The target is FmdE, a protein of the molybdenum formylmethanofuran dehydrogenase operon from Intestinibacter, or possibly one domain of it. The binder is a nanobody, numbered sequentially along its chain. All structures and binding effects here are computed, not measured.

Target sequence: MKFDKELWEKVTEFHGHKCPGIAMGFKMCEAVVLEMDVNTLEDEVICISENKTCPVDAVRFIFGCTEDNQKLEIRPSDNLAFSFFNKVNGEKLKVQLRELNKDKKMDKNECMNYILNANPFDLVVFSEPVFGF

Starting nanobody: QVQLQESGGGLVQAGGSLRLSCAASGRTFSKYNMGWFRQAPGKEREFVTAIRATDGSTNYADSVKGRFTISRDNAKNTAYLQMNSLKPEDTAVYYCAGQRSTSDLKEEYFLYWGQGTQVTVSS

Backbone model:
């Protein structure tokens, strides 16, 4: 899966609008696909999300993890973090959004574009999941 | 994903030296910061040292400065921990760990871990 403009447009169409939150989720998913051995179309992936707002729709669209198919569970915290488990190969990781360095105020469009243009590994940290799958 | 395997642990007398190795396989080693952590019985795991992928800069816990040296060999996909002037207090299981080169050197941000190798320093 390529994280290009076409995928971005599809994710935002699914979400219903463009915002910094869905851009954060989009880039977090990009980081996961680059670090984790996963085929988002073929693999059976489970996600536990600590976030319940806009970023989670990127997980729903890109990984097909939803509450309805029991592949997504929301366990809220103060963190923007997703824990993934690939049932096909046993790989797992947690991705968390960094505190972004905001030396200057940006409007929503500027913030969104900063996020979309960033190297995904500059936006996130990885750790071992603390949740059991 | 990256797989890490430690070697070189064992029993050594106080004042002696030991060299640990951490062989990495899987993804490209040169993109990962490498660190060493240790855990003595009944204690929390603690940071020992790390070496950054980008510039080879190093960080050491105060308890090991001047005695331990971390290095890396990207051609061999291996990190090393040279331990000199060993003390009984250095007795622990030593873990090699890896993280993406852009991460802070916090234990929670090390994603990949070896199984550990025992180092025992006798008095």

In the starting model, the nanobody's Arg27 and Tyr32 (CDR1) and Arg100 and Tyr112 (CDR3) gather around the target's helical Glu35. Further CDR3 residues reach the target's Arg98, Phe121, Leu93 and the strand from Val125 to Ser127, while framework Gln1 rests on target Glu91. Each mutant is made from the best design so far, called the reference. Substitutions are always in the nanobody.

Q: Ser103 in CDR3 only grazes target Arg98. What is the net effect of S103Q?

A: A predicted gain, and this mutant becomes the reference. Gln103 hydrogen-bonds to the backbone of target Val124 and Phe126 and lies against Val125. Its longer side chain probably reaches a strand that serine cannot.

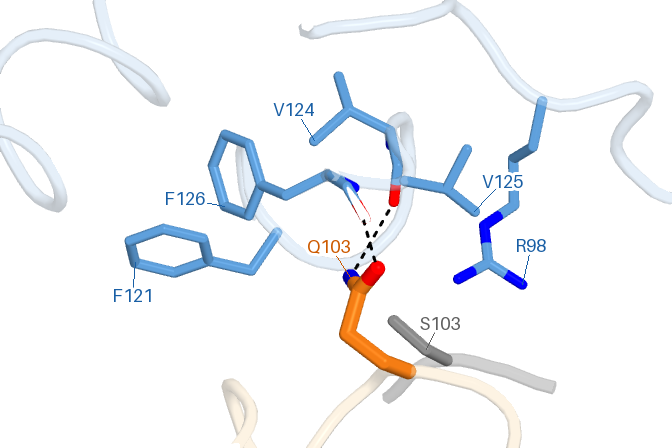
S103Q near target Arg98, Phe121 and Val124 to Phe126, with the old side chain gray, the new one orange and the target blue. In every panel, a dashed line is a polar contact in that particular model; the text counts only contacts that most of the models share.

Q: Leu111 in CDR3 rests against target Phe126 and Ser127. Would L111F disrupt binding?

A: Yes, severely, by prediction. The mutant has no reliable docked position, perhaps because a rigid aromatic ring is too bulky here. Leucine stays.

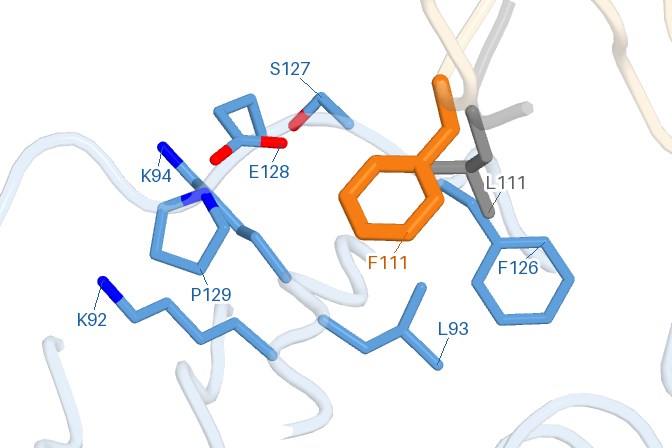
L111F with target Lys92 to Lys94 and Phe126 to Pro129.

Q: Tyr112 in CDR3 hydrogen-bonds to target Glu35 and packs against it. Is Y112R a gain or a loss?

A: A large predicted loss, so the reference is unchanged. The complex becomes too uncertain to show why, although arginine's charge would seem to suit a glutamate.

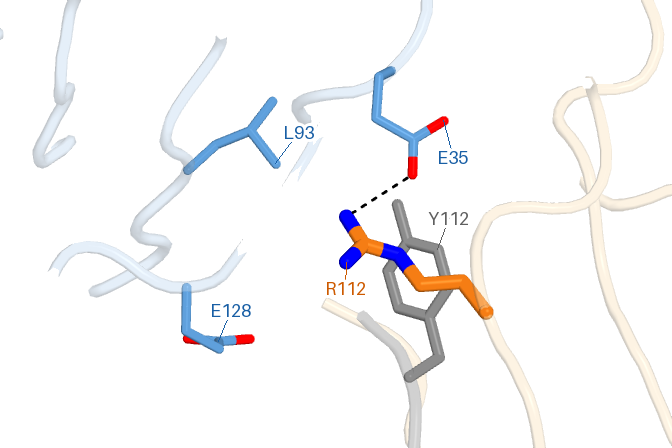
Y112R with target Glu35, Leu93 and Glu128.

Q: Tyr32 in CDR1 also lies against target Glu35 and hydrogen-bonds to it. Tighter or looser binding after Y32D?

A: Much looser, in the model, and tyrosine stays. No dependable binding mode emerges. Aspartate probably cannot replace the hydrogen bond, and it brings negative charge toward an acidic residue.

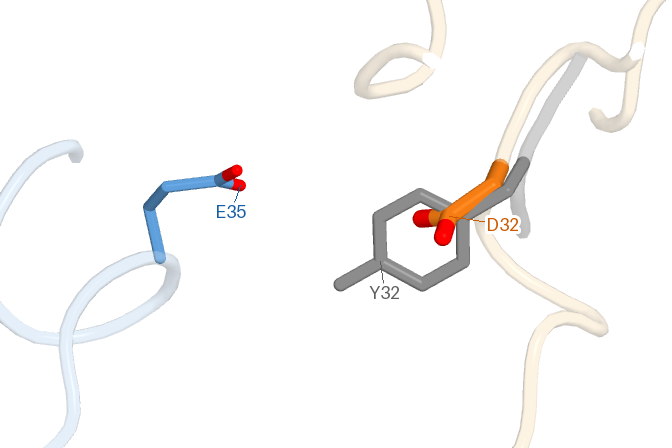
Y32D beside target Glu35.

Q: Asp104 in CDR3 makes only glancing contact with target Arg98. Is binding preserved, improved or reduced by D104N?

A: Predicted binding is sharply reduced, with no settled placement, so aspartate is kept. The faint contact does not explain this. The charge may attract Arg98 from a distance or help shape the loop.

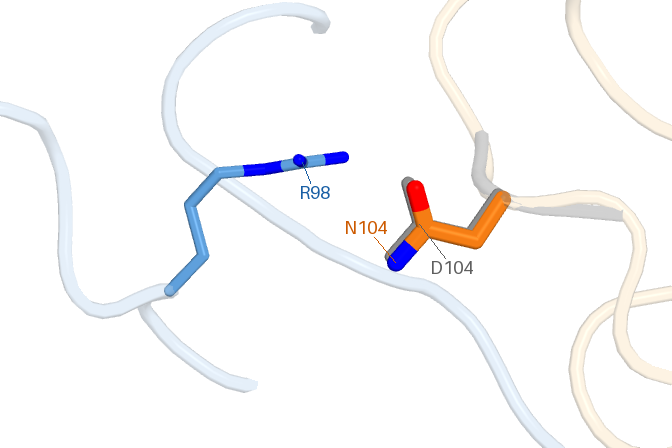
D104N laid onto the reference's pose, near target Arg98.

Q: Leu111 sits on target Phe126 and Ser127. What is the net effect of L111I?

A: A computed gain, and the reference is now S103Q/L111I. Ile111 touches the same residues, so the contacts offer no clear reason. Branching nearer the backbone may improve the fit or steady the loop.

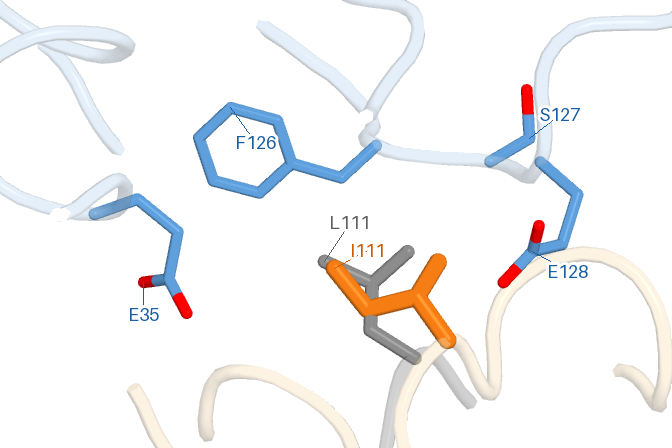
L111I with target Glu35 and Phe126 to Glu128.

Q: Tyr112, now next to Ile111, still packs and hydrogen-bonds with target Glu35. Would Y112R disrupt binding here?

A: No, it enhances predicted binding and is carried forward. Arg112 forms salt bridges with target Glu35 and Glu91 and hydrogen-bonds to the Glu35 backbone. Ile111 gains contact with target Glu35 and Leu93, and Tyr109 with Ser127, while Gln1 leaves target Glu91 and Arg27 loses its bond to Leu34. Only L111I separates this mutant from the earlier Y112R, so arginine's value apparently depends on its neighbor.

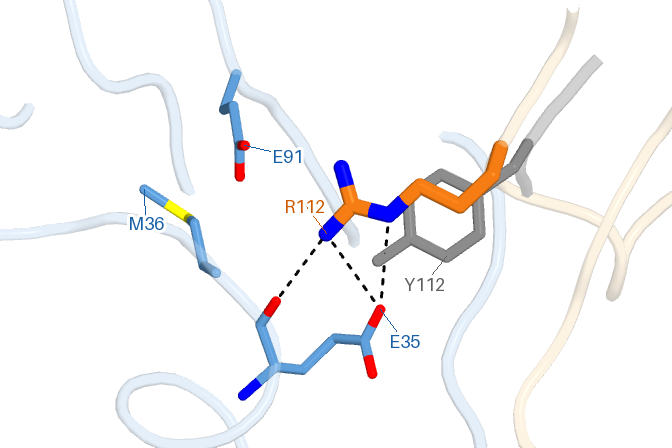
Y112R with target Glu35, Met36 and Glu91.

Q: Arg27 in CDR1 has no consistent target contact in this reference. Is R27P a gain or a loss?

A: Seemingly neither: predicted binding is about the same, and arginine stays. Proline makes no lasting contact either, which probably explains the tolerance.

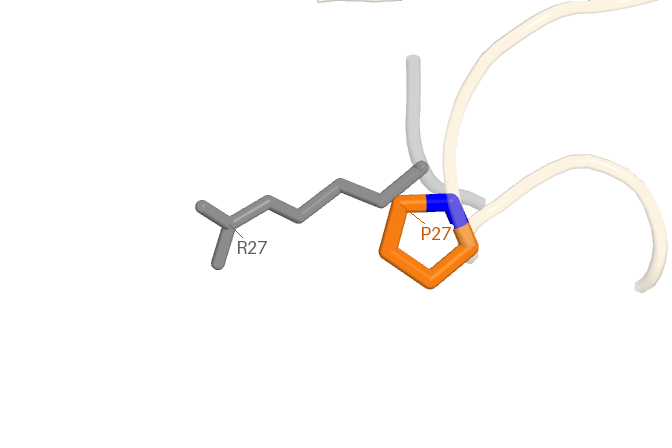
R27P, with no target residue close enough to be drawn.

Q: Thr102 in CDR3 hydrogen-bonds through its backbone to target Arg98, and both packs on Phe121 and bonds to that residue's backbone. Tighter or looser after T102R?

A: Looser, by prediction, so threonine stays. Arg102 keeps the Arg98 bond, packs on target Asn119 and Phe121, and adds a salt bridge to Asp122. However, the bond to the Phe121 backbone disappears, and Gln103, Tyr109 and Ile111 each lose a packing contact. The new charge pair seems not to repay a poorer seating of the loop.

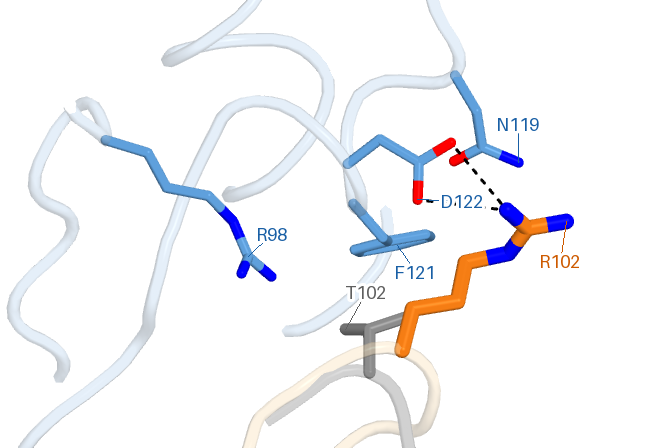
T102R with target Arg98, Asn119, Phe121 and Asp122.

Q: Phe110 in CDR3 just brushes target Glu128. Is binding preserved, improved or reduced by F110N?

A: Greatly reduced in the prediction, which finds no convincing complex. Phenylalanine is kept. Its slight target contact cannot account for the loss, but the ring may support CDR3 from within the nanobody.

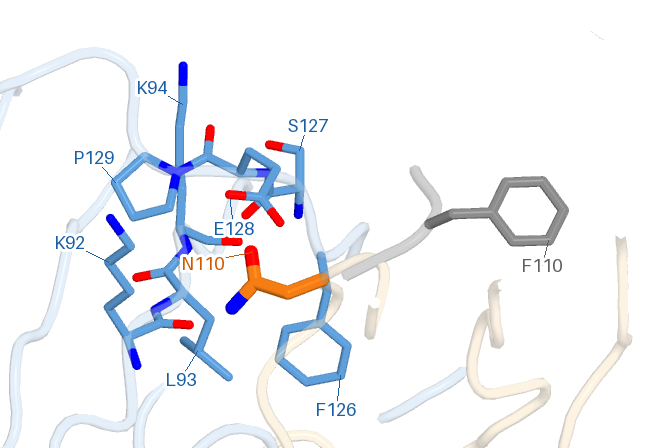
F110N laid onto the reference's pose, with target Lys92 to Lys94 and Phe126 to Pro129.

Q: Thr102 holds on to target Arg98 and Phe121. What is the net effect of T102V?

A: A large predicted loss, and the reference stands. Val102 hardly reaches Arg98 and loses the Phe121 contacts, while Gln103 no longer packs on target Phe126. Valine has threonine's shape without its hydroxyl. Both replacements lose the bond to the Phe121 backbone, suggesting that this hydroxyl anchors the loop.

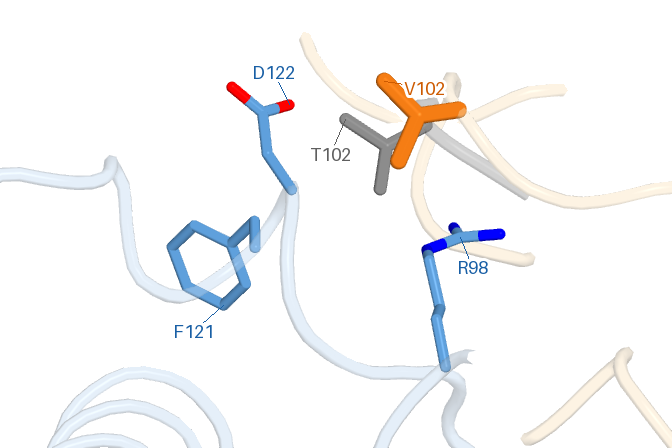
T102V with target Arg98, Phe121 and Asp122.

Q: Arg112 forms salt bridges with target Glu35 and Glu91 and bonds to the Glu35 backbone. Would R112I disrupt binding?

A: Yes, heavily, according to the model, and it is not adopted. No trustworthy arrangement remains. A branched hydrocarbon may sit poorly beside these acidic residues.

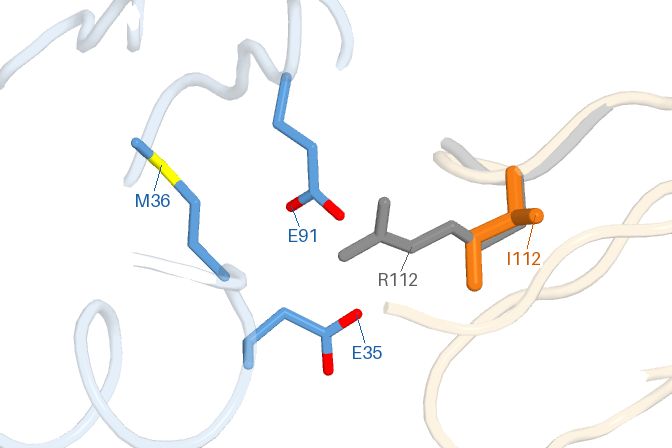
R112I laid onto the reference's pose, with target Glu35, Met36 and Glu91.

Q: Arg112 again starts out paired with target Glu35 and Glu91. Is R112S a gain or a loss?

A: A predicted gain, giving a new reference. Ser112 itself scarcely contacts Glu35. Gln1 leaves target Asp37 to pack on Glu91 and bond to the Lys92 backbone, and Arg27 bonds to the Glu35 backbone. The salt bridges are evidently dispensable. A small polar residue may give these other nanobody residues room without placing a greasy group near the acids.

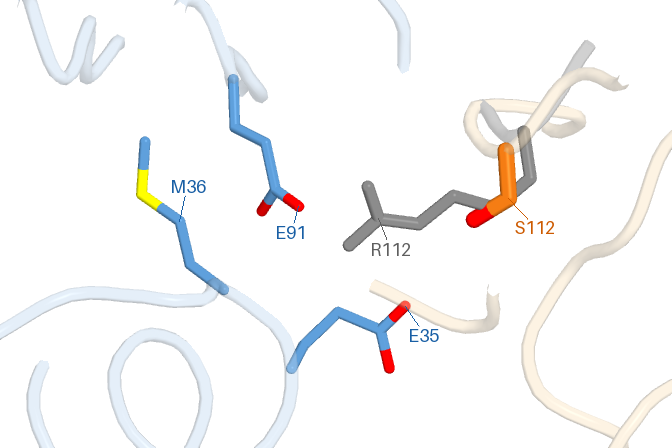
R112S with target Glu35, Met36 and Glu91.

Q: Ile111 now packs against target Glu35, Leu93 and Phe126 to Glu128. Tighter or looser after I111V?

A: Far looser, as computed, so isoleucine stays. Val111 keeps Leu93, Phe126 and Ser127 but loses Glu35 and Glu128. Arg27 lets go of the target's Glu35 backbone and Asp37, and framework Trp113 loses its hydrogen bond to Glu128. One carbon fewer seems to underfill the site and unsettle nearby contacts.

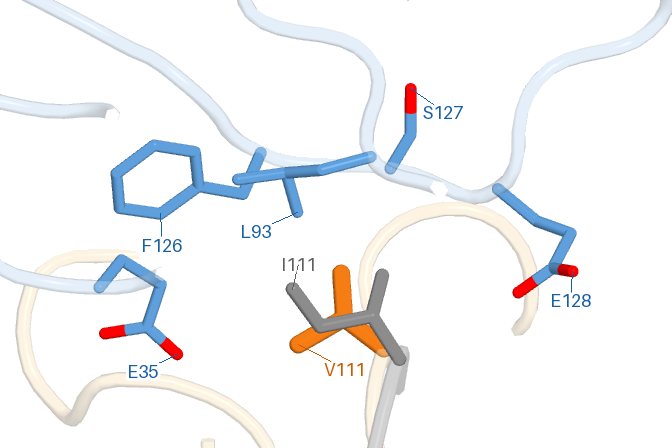
I111V with target Glu35, Leu93 and Phe126 to Glu128.

Q: Tyr32 still packs and hydrogen-bonds with target Glu35. Is binding preserved, improved or reduced by Y32F?

A: Strongly reduced, by prediction, with no well-defined complex, so tyrosine stays. Only the hydroxyl is removed. Together with Y32D, this suggests that Glu35 needs a hydrogen-bond donor held at tyrosine's reach.

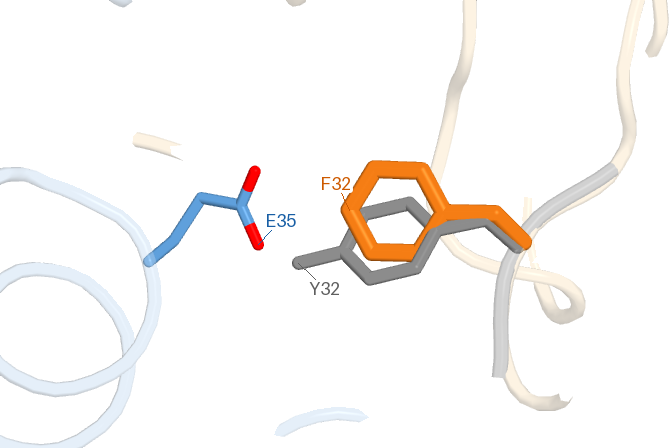
Y32F laid onto the reference's pose, beside target Glu35.

The best design overall is S103Q/L111I/Y112S relative to the start. It is predicted to bind far better, with a confidently modelled interface.

Final nanobody: QVQLQESGGGLVQAGGSLRLSCAASGRTFSKYNMGWFRQAPGKEREFVTAIRATDGSTNYADSVKGRFTISRDNAKNTAYLQMNSLKPEDTAVYYCAGQRSTQDLKEEYFISWGQGTQVTVSS

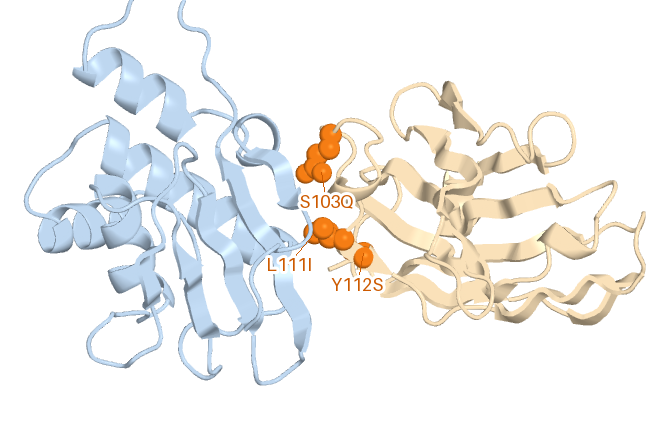
The final complex, with the target pale blue, the nanobody pale orange and side chains that differ from the start as orange spheres.

The predictions favor a binder that surrounds target Glu35 with hydrogen-bond donors and lies along the target's Val124 to Glu128 stretch. At Glu35, they favor Tyr32 with its hydroxyl, alongside a salt bridge from Arg100, which is never varied here. Along the other patch, they favor Thr102 for the Phe121 backbone, Gln103 for the strand backbone, and Ile111 against Leu93 and Phe126, where valine appears too small and phenylalanine too large. Position 112 does best with small, polar serine.

The predictions argue against removing the hydroxyls at 32 and 102, placing isoleucine at 112, or replacing Asp104 or Phe110 with asparagine, however slight their contacts look. Extra salt bridges do not guarantee a gain, and a substitution that fails beside one neighbor may be favored beside another.